Target, a phage envelope protein from Bacteroidota (possibly a single domain of it): MFTIAEIKAAHSNVKSGADFPAYITTIHGMGVIRYDVYVSDGHTDYYGERDFKISSDGKYDQLTISDVSNPGQFKVDLKAHQQGKTDYLTFCKDAAKSGVYKWQVVMKTLTCIYFDGAGQALLAEIIPQ

Starting minibinder, 63 residues: QFYSFLKGVDGETARRFSSLVEQMQAAAEAIRKDPGNEAARKRHASLLEQFNDLIEEYFAKNQ

The two are predicted to dock like this:
């Protein structure tokens, strides 16, 4: 099974979006099959096989998630972030304003899915390879 | 996994999502085995586009 310390060590090598595919490959090889990132404070739940689960601490002060989802604005902000125009915290604040509650990275499908607070999927993206 | 959030959709819509997920898993496995497999990468991207079309078709109608 994997530990938070091992995941943090793998993540320390991520300096930009270009490093993300190697990070995903690394943590998948450690046994992570899925992880959920919560927009409210940035904590992450990491899942392995046989219901194994560990959680990170929050990364920033709590953000209010809008009750009203705005997928159109979120798509704009996501593209801007992927282009390097916003840092991570700014992206999380933008996501919160558009009603994004969490996103889920799924190793089996190499996808990332964004959800609102009602649990509805708003958008799926390919994990960069 | 994330299929649990779709329990409120009709059975045909749920089957369409499940079929897409199965195909995306196969494409992802092919990419993992050979990152240079362009056919698998194109199929993966096409399946994702279909997945997003289905999200828009179903969830946009329910707003």
């Amino acid at each position: 099974m994997f530990t938070i310390a091992e995941i943090k060590a793998a993540h320390s090598n991520v300096k930009s979006g270009a490093d993300f595919p190697a990070y995903i490959t690394t943590i998948h090889g450690m046994g992570v099959i899925r992880y959920d990132v919560y927009v409210s404070d940035g904590h992450t739940d990491y899942y392995g096989e046989r219901d194994f689960k560990i959680s990170s601490d929050g990364k920033y002060d709590q953000l209010t998630i809008s009750d009203v989802s705005n997928p159109g604005q979120f798509k704009v902000d996501l593209k801007a972030h992927q282009q390097g125009k916003t840092d991570y915290l700014t992206f999380c604040k933008d996501a919160a304003k558009s009603g994004v509650y969490k996103w889920q990275v799924v190793m089996k499908t190499l996808t990332c899915i964004y959800f609102d607070g009602a649990g509805q999927a708003l958008l799926a993206e390919i994990i960069p390879q | 996994q994330f299929y649990s959030f779709l329990k409120g959709v009709d059975g045909e819509t749920a089957r369409r999502f499940s079929s897409l997920v199965e195909q995306m898993q196969a494409a992802a496995e092919a990419i993992r085995k050979d990152p240079g497999n362009e056919a698998a990468r194109k199929r993966h991207a096409s399946l994702l586009e279909q997945f997003n079309d289905l999200i828009e078709e179903y969830f946009a109608k329910n707003q």

The site lay mainly on target strands carrying Leu110, Ile113, Phe115 and Leu122 to Ile126, bordered by Lys75 and Lys108. Binder helix 1 lay against Ile113 and Phe115, helix 2 covered Thr109, and helix 3 followed Gln120 to Ile126. Throughout, residues numbered above 63 are the target's, and the rest are the binder's unless stated otherwise.

All structures and changes in binding were computed, and none was checked by experiment. Each trial mutated the reference, the best design so far, whose mutations were all carried forward.

## Trial 1

F2W+L48Y was predicted to weaken binding relative to the starting design. Phe2 had rested on Val106 and Ile113, and Leu48 on Ala124, Glu125 and Ile126. Larger rings may have fitted poorly, but the variant could not be placed reliably.

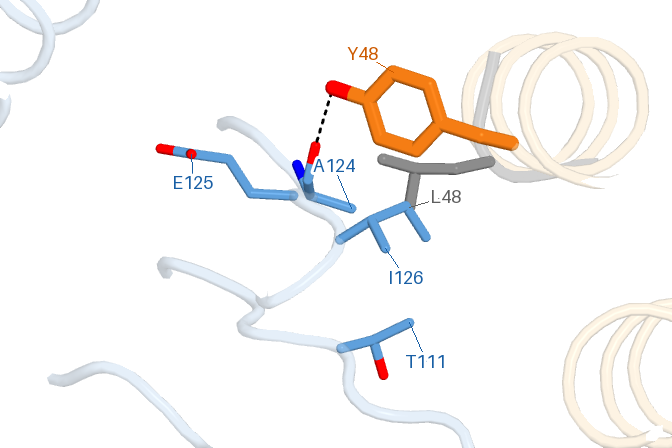
L48Y beside target Ala124 to Ile126, with the old side chain gray, the new one orange and target residues blue. These views use one predicted model apiece and draw its polar contacts as dashes; the discussion ignores those that don't recur across predictions.

## Trial 2

H44M+N52G was predicted to destabilize the complex. His44 and Asn52 had hydrogen-bonded to the backbone of Thr109 and Ala124, respectively. Neither replacement offers an equivalent polar group, and glycine can loosen a helix, though the new geometry was uncertain.

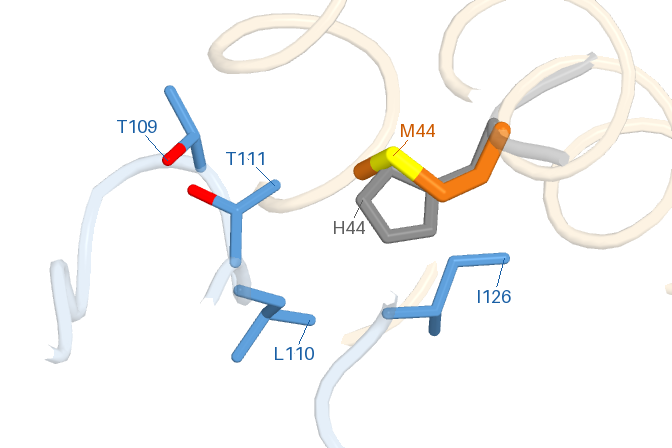
H44M overlaid on the reference pose, near target Thr109, Leu110 and Ile126.

## Trial 3

F5W+R32K was expected to give a weaker binder. Phe5 had contacted Phe115 and Ala121, while Arg32 hydrogen-bonded to the Met107 backbone. Both mutations preserved chemical class but altered size or reach, and no dependable binding mode emerged.

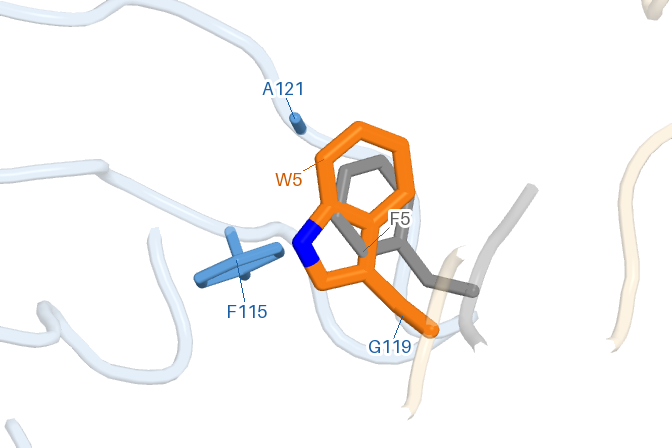
F5W near target Phe115, Gly119 and Ala121.

## Trial 4

With H44Y+N52W, the modelled interface deteriorated. Bulky aromatics replaced two side chains that had bonded to the target backbone. Such close approaches may leave little room, but no reliable structure was available to show crowding.

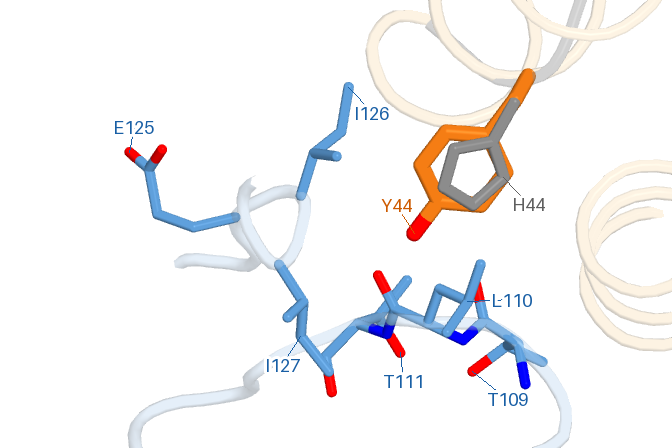
H44Y overlaid on the reference pose, near target Thr109, Leu110 and Ile126.

## Trial 5

F5A+A28I+I55Y was predicted to be damaging. It removed the ring lying on Phe115 and enlarged both Ala28, against Thr109 and Leu110, and Ile55, against Ala121 and Leu122. With the binder's position unresolved, either a gap or a clash was plausible.

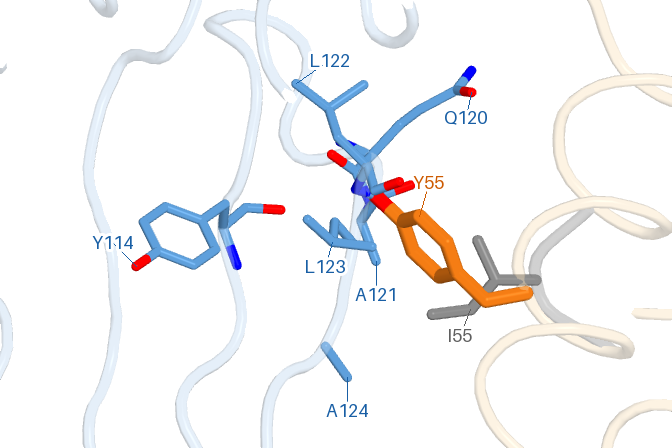
I55Y overlaid on the reference pose, along target Ala121 to Ala124.

## Trial 6

R41V+E56N was predicted to weaken binding, so the starting design remained the reference. Arg41 had only grazed Gln129, whereas Glu56 had formed a salt bridge with Lys75. Losing that charge pair was a reasonable explanation, although the variant's contacts could not be assigned.

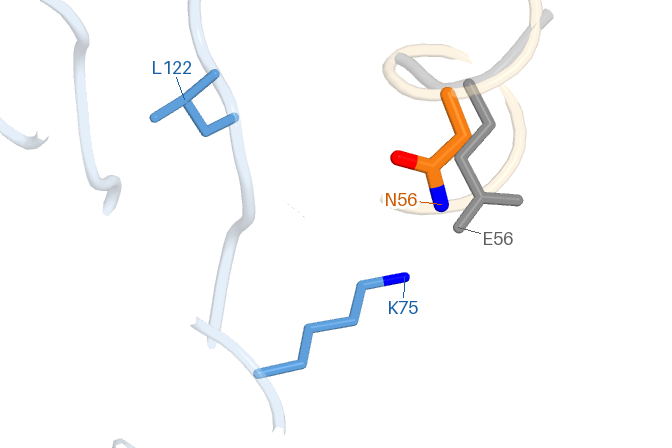
E56N overlaid on the reference pose, near target Lys75 and Leu122.

## Trial 7

Q25E+F59R was predicted to stabilize the complex greatly, and the variant became the reference. Gln25 had rested on Lys108 and Thr109; Glu25 formed a salt bridge with Lys108. Phe59 had lain against Gln120; Arg59 paired with Asp116, hydrogen-bonded to the Ala121 backbone and touched Leu122. Ile31 also gained contact with Leu110.

Both mutations placed a complementary charge beside a charged target residue. That probably contributed to the gain, but their shares could not be separated.

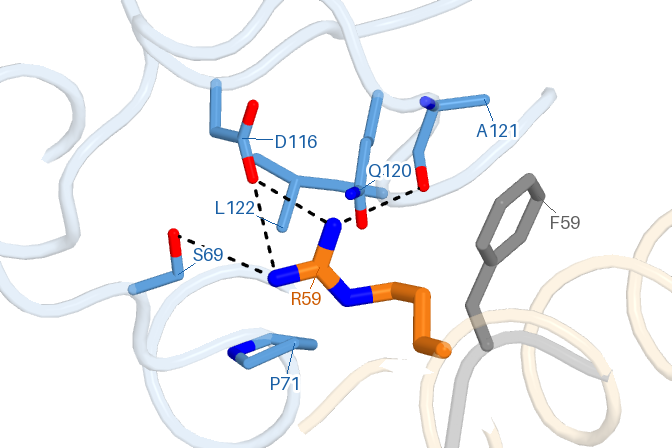
F59R among target Asp116, Gln120, Ala121 and Leu122.

## Trial 8

Q1S+L48K+Y58N was predicted to strengthen binding and gave the next reference. Lys48 kept leucine's contacts with Ala124 to Ile126 and added a salt bridge to Glu125, as suits a hydrocarbon chain with a charged tip. Ser1 brushed target Arg34 and Gln104, where Gln1 had by then no steady contact, and Asn58 gave up tyrosine's contact with Gln120. Elsewhere, Met24 reached Thr111, while Arg59 left Ala121 and Leu122. No single mutation could be credited.

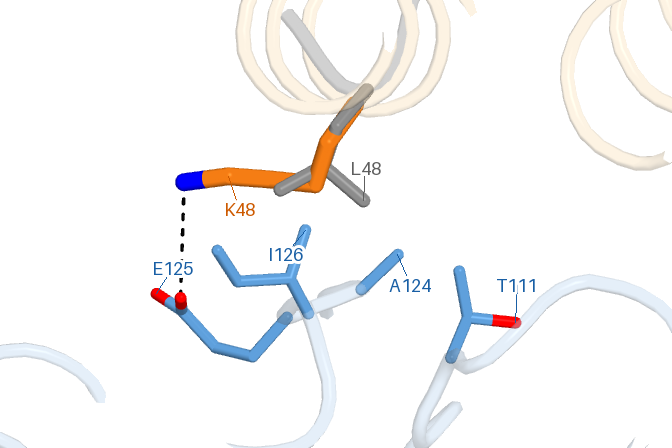
L48K beside target Ala124, Glu125 and Ile126.

## Trial 9

The modelled interface deteriorated with H44Q+F51V+I55L. Gln44 kept Ile126 but lost Leu110 and the Thr109 bond. Phe51 had covered Ile113 and Ala124, whereas Val51 scarcely reached Ala124, and Leu55 lost Leu122. The salt bridges of Glu56 and Arg59 also disappeared, although Arg59 gained backbone hydrogen bonds. Reduced hydrophobic cover over the strands was a likely cost.

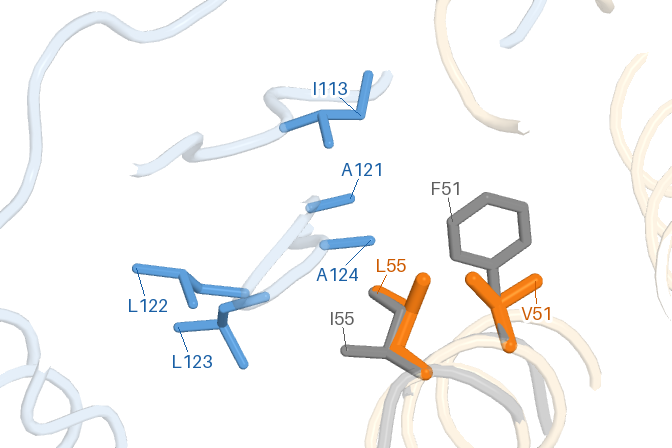
F51V+I55L against target Ile113 and Ala121 to Ala124.

## Trial 10

V21Y+E25D was expected to yield a weaker binder. Tyr21 met Thr109 more fully than valine had, and Asp25 formed a salt bridge with Lys108, which Glu25 merely lay against in this reference. These apparent gains did not explain the result.

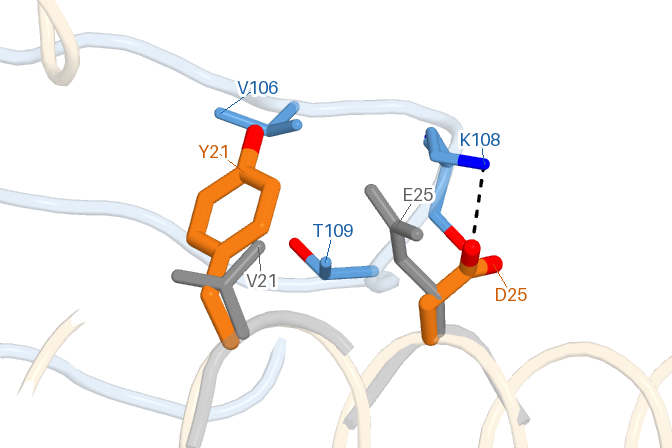
V21Y+E25D near target Val106, Lys108 and Thr109.

## Trial 11

E25Q+H44F was predicted to be severely damaging. It removed both the negative charge beside Lys108 and the hydrogen bond to Thr109. Charge loss or phenylalanine's bulk may have mattered, but no trustworthy arrangement was obtained to distinguish them.

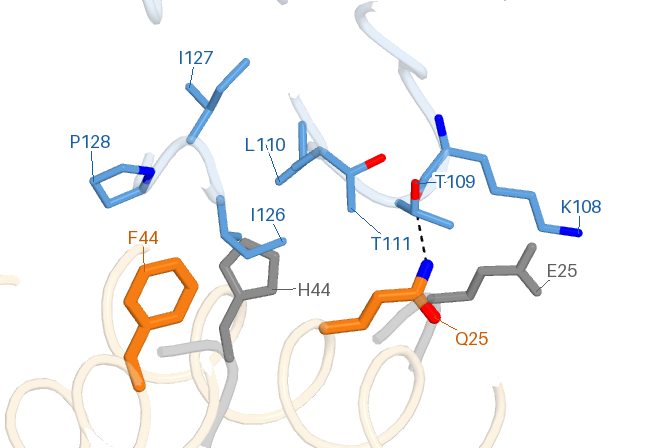
E25Q+H44F near target Lys108, Thr109, Leu110 and Ile126.

## Trial 12

I55L+N58Y was predicted to destabilize the complex greatly. Ile55 had fitted against Ala121, Leu122 and Leu123, while Asn58 had no lasting partner; the new contacts were indeterminate. Since earlier references had accommodated Tyr58, suspicion fell on leucine's different branching, although trial 9 had included it with a milder loss.

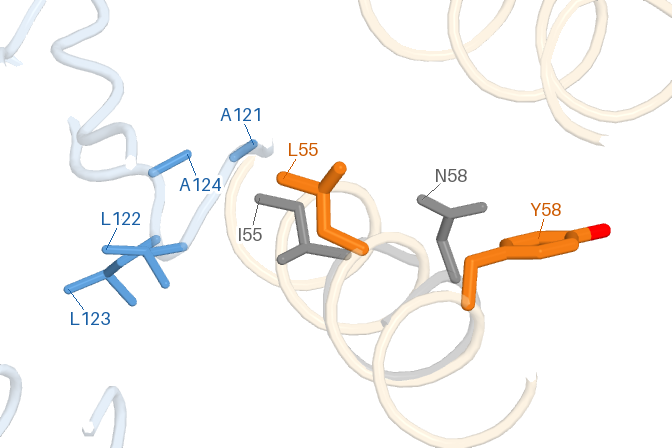
I55L+N58Y overlaid on the reference pose, along target Ala121 to Ala124.

## Trial 13

A much weaker binder was expected from E25V+R32Q+I55W. The mutations removed the acid beside Lys108, shortened the side chain reaching the Met107 backbone and put a large ring in place of Ile55. Any of these could have contributed, and the model settled on no clear placement.

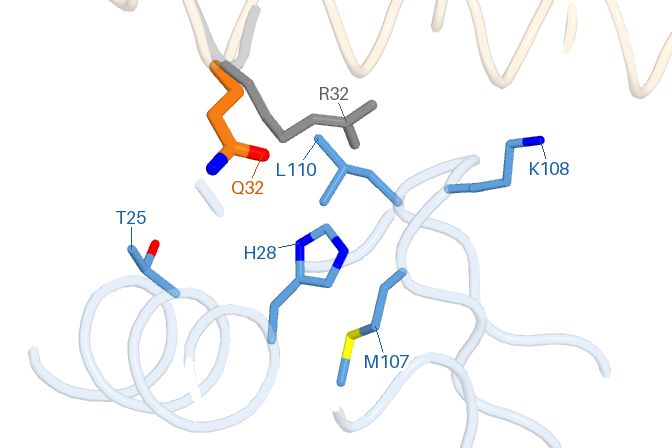
R32Q overlaid on the reference pose, near target His28, Met107 and Lys108.

## Trial 14

F2V+R41Q+K48W was predicted to weaken binding. Trp48 retained the contacts along Ala124 to Ile126 and hydrogen-bonded to the Ala124 backbone, but lost the Glu125 salt bridge. Gln41 met Gln129 more loosely than arginine had, and Val2, like Phe2, made only glancing contacts. Met24 also left Thr111. New contacts from Phe5 and Arg59 apparently did not compensate.

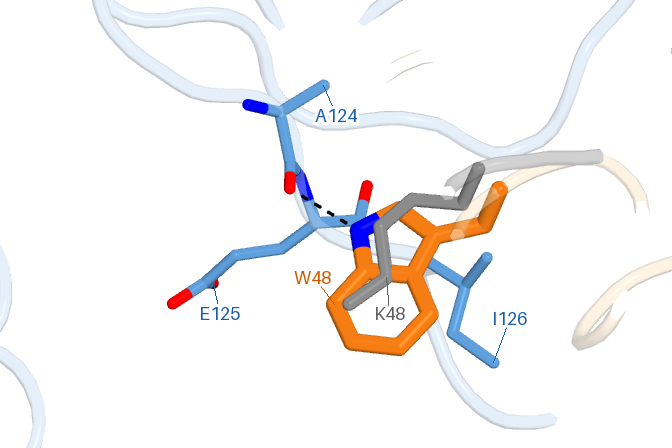
K48W beside target Ala124, Glu125 and Ile126.

## Trial 15

With I31V+E56S, the modelled interface deteriorated sharply. Ile31 had touched Leu110, and Glu56 had paired with Lys75. The variant's geometry was unreliable, but as in trial 6, a predicted loss accompanied removal of the acid, suggesting that this salt bridge mattered.

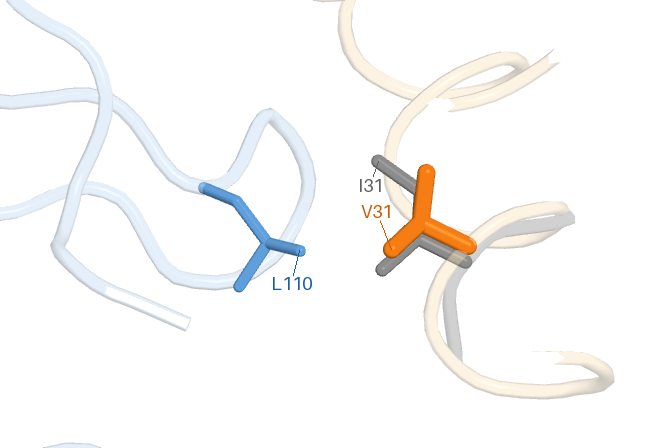
I31V overlaid on the reference pose, beside target Leu110.

## Trial 16

K33R+H44Q+K48L was predicted to be tolerated, with about unchanged binding, and the reference stayed. Position 33 remained off the interface. Gln44 exchanged the Thr109 bond and Leu110 contact for a hydrogen bond to Gln129, while Leu48 kept the strand contacts without the salt bridge. Gains elsewhere, including a Glu25 salt bridge to Lys108, may have offset the losses.

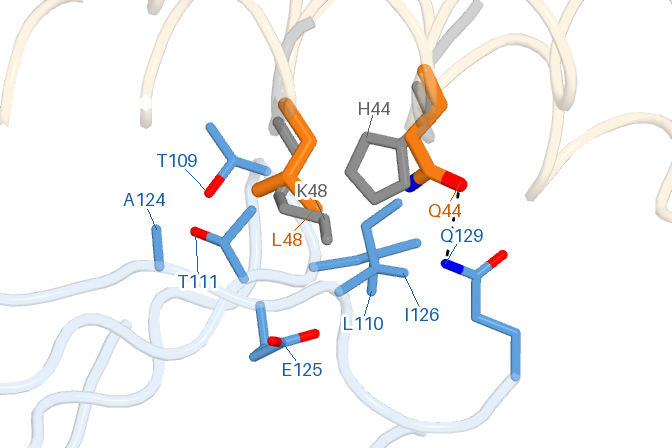
H44Q+K48L near target Thr109, Glu125, Ile126 and Gln129.

## Trial 17

R32E+K48Y was predicted to weaken binding greatly. Glu32 lost the Met107 backbone bond and found no other steady partner, consistent with a carboxylate's inability to donate a hydrogen bond. Tyr48 still covered Ala124 to Ile126 but made no salt bridge, and Ile31 left Leu110. Because trial 16 had tolerated losing that bridge, the charge reversal at position 32 seemed the likelier cause, though tyrosine's bulk could also have contributed.

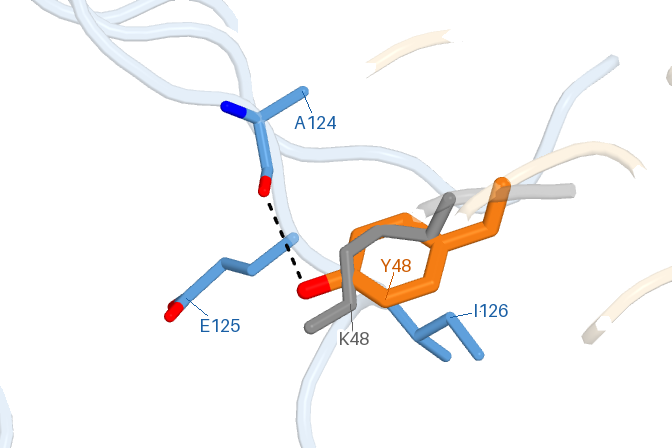
K48Y beside target Ala124, Glu125 and Ile126.

## Trial 18

Y3E+F5Y was predicted to be advantageous, and both mutations entered the reference. Whereas Phe5 had rested on Phe115, Tyr5 lay against Gln120 and Ala121, and Arg59 gained contact with Pro71. A hydroxylated ring may suit this more polar loop. Position 3 had no persistent contact before or after, but an indirect contribution from Glu3 remained possible.

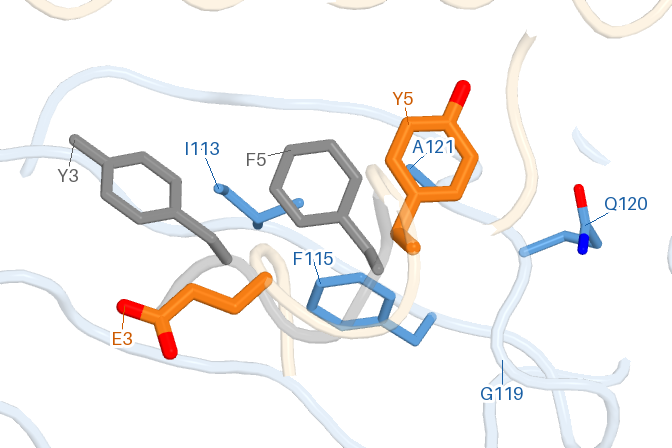
Y3E+F5Y with target Phe115, Gln120 and Ala121.

## Trial 19

H44M+K48L was predicted to be roughly neutral and was not retained. Met44 kept only Ile126, Leu48 lost Ile126 and the Glu125 salt bridge, and Met24 left Thr111, while Tyr5 gained Phe115. As in trial 16, the polar interactions at positions 44 and 48 appeared dispensable when flexible, medium-sized side chains took over.

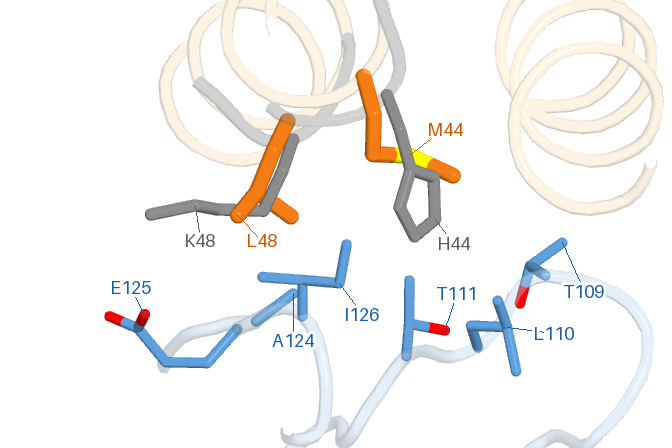
H44M+K48L near target Thr109, Leu110, Glu125 and Ile126.

## The final design and the target's preferences

The best design came from trial 18. It carried Q1S+Y3E+F5Y+Q25E+L48K+Y58N+F59R and was expected to be a far stronger binder than the start, with a confidently modelled interface.

Final sequence: SFESYLKGVDGETARRFSSLVEQMEAAAEAIRKDPGNEAARKRHASLKEQFNDLIEENRAKNQ

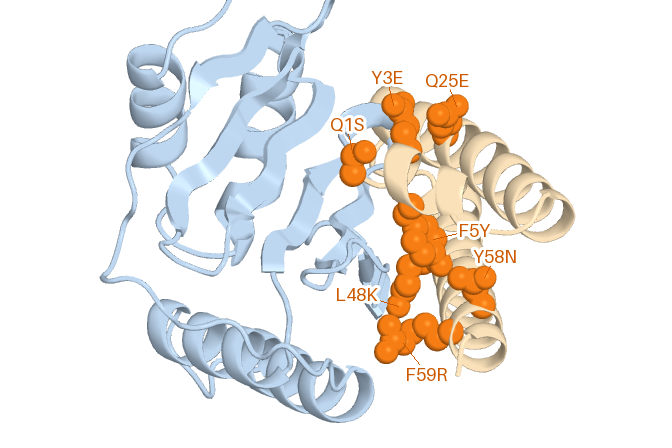
The final complex, with the target pale blue, the binder pale orange and side chains differing from the start as orange spheres.

The predictions favored a hydrophobic center on the target strands, with Phe51 over Ile113 and Ala124 and Ile55 along Ala121 to Leu123. Met24 and the small Ala28 covered Thr109, while the rings of Phe2 and Tyr5 met Ile113 and the Gln120 loop. Around these, they favored side chains that hydrogen-bond to the target backbone, Arg32 at Met107 and Asn52 at Ala124, and complementary charges: Glu25 by Lys108, Glu56 by Lys75 and Arg59 by Asp116. His44 and Lys48 were more negotiable, since glutamine or methionine at 44 was tolerated together with leucine at 48.

Because mutations always came in groups, the warnings for individual positions are inferences. The predictions disfavored variants with larger aromatics at 44, 48, 52 or 55, a smaller residue at 51, altered branching at 55, no arginine at 32 or no acid at 56.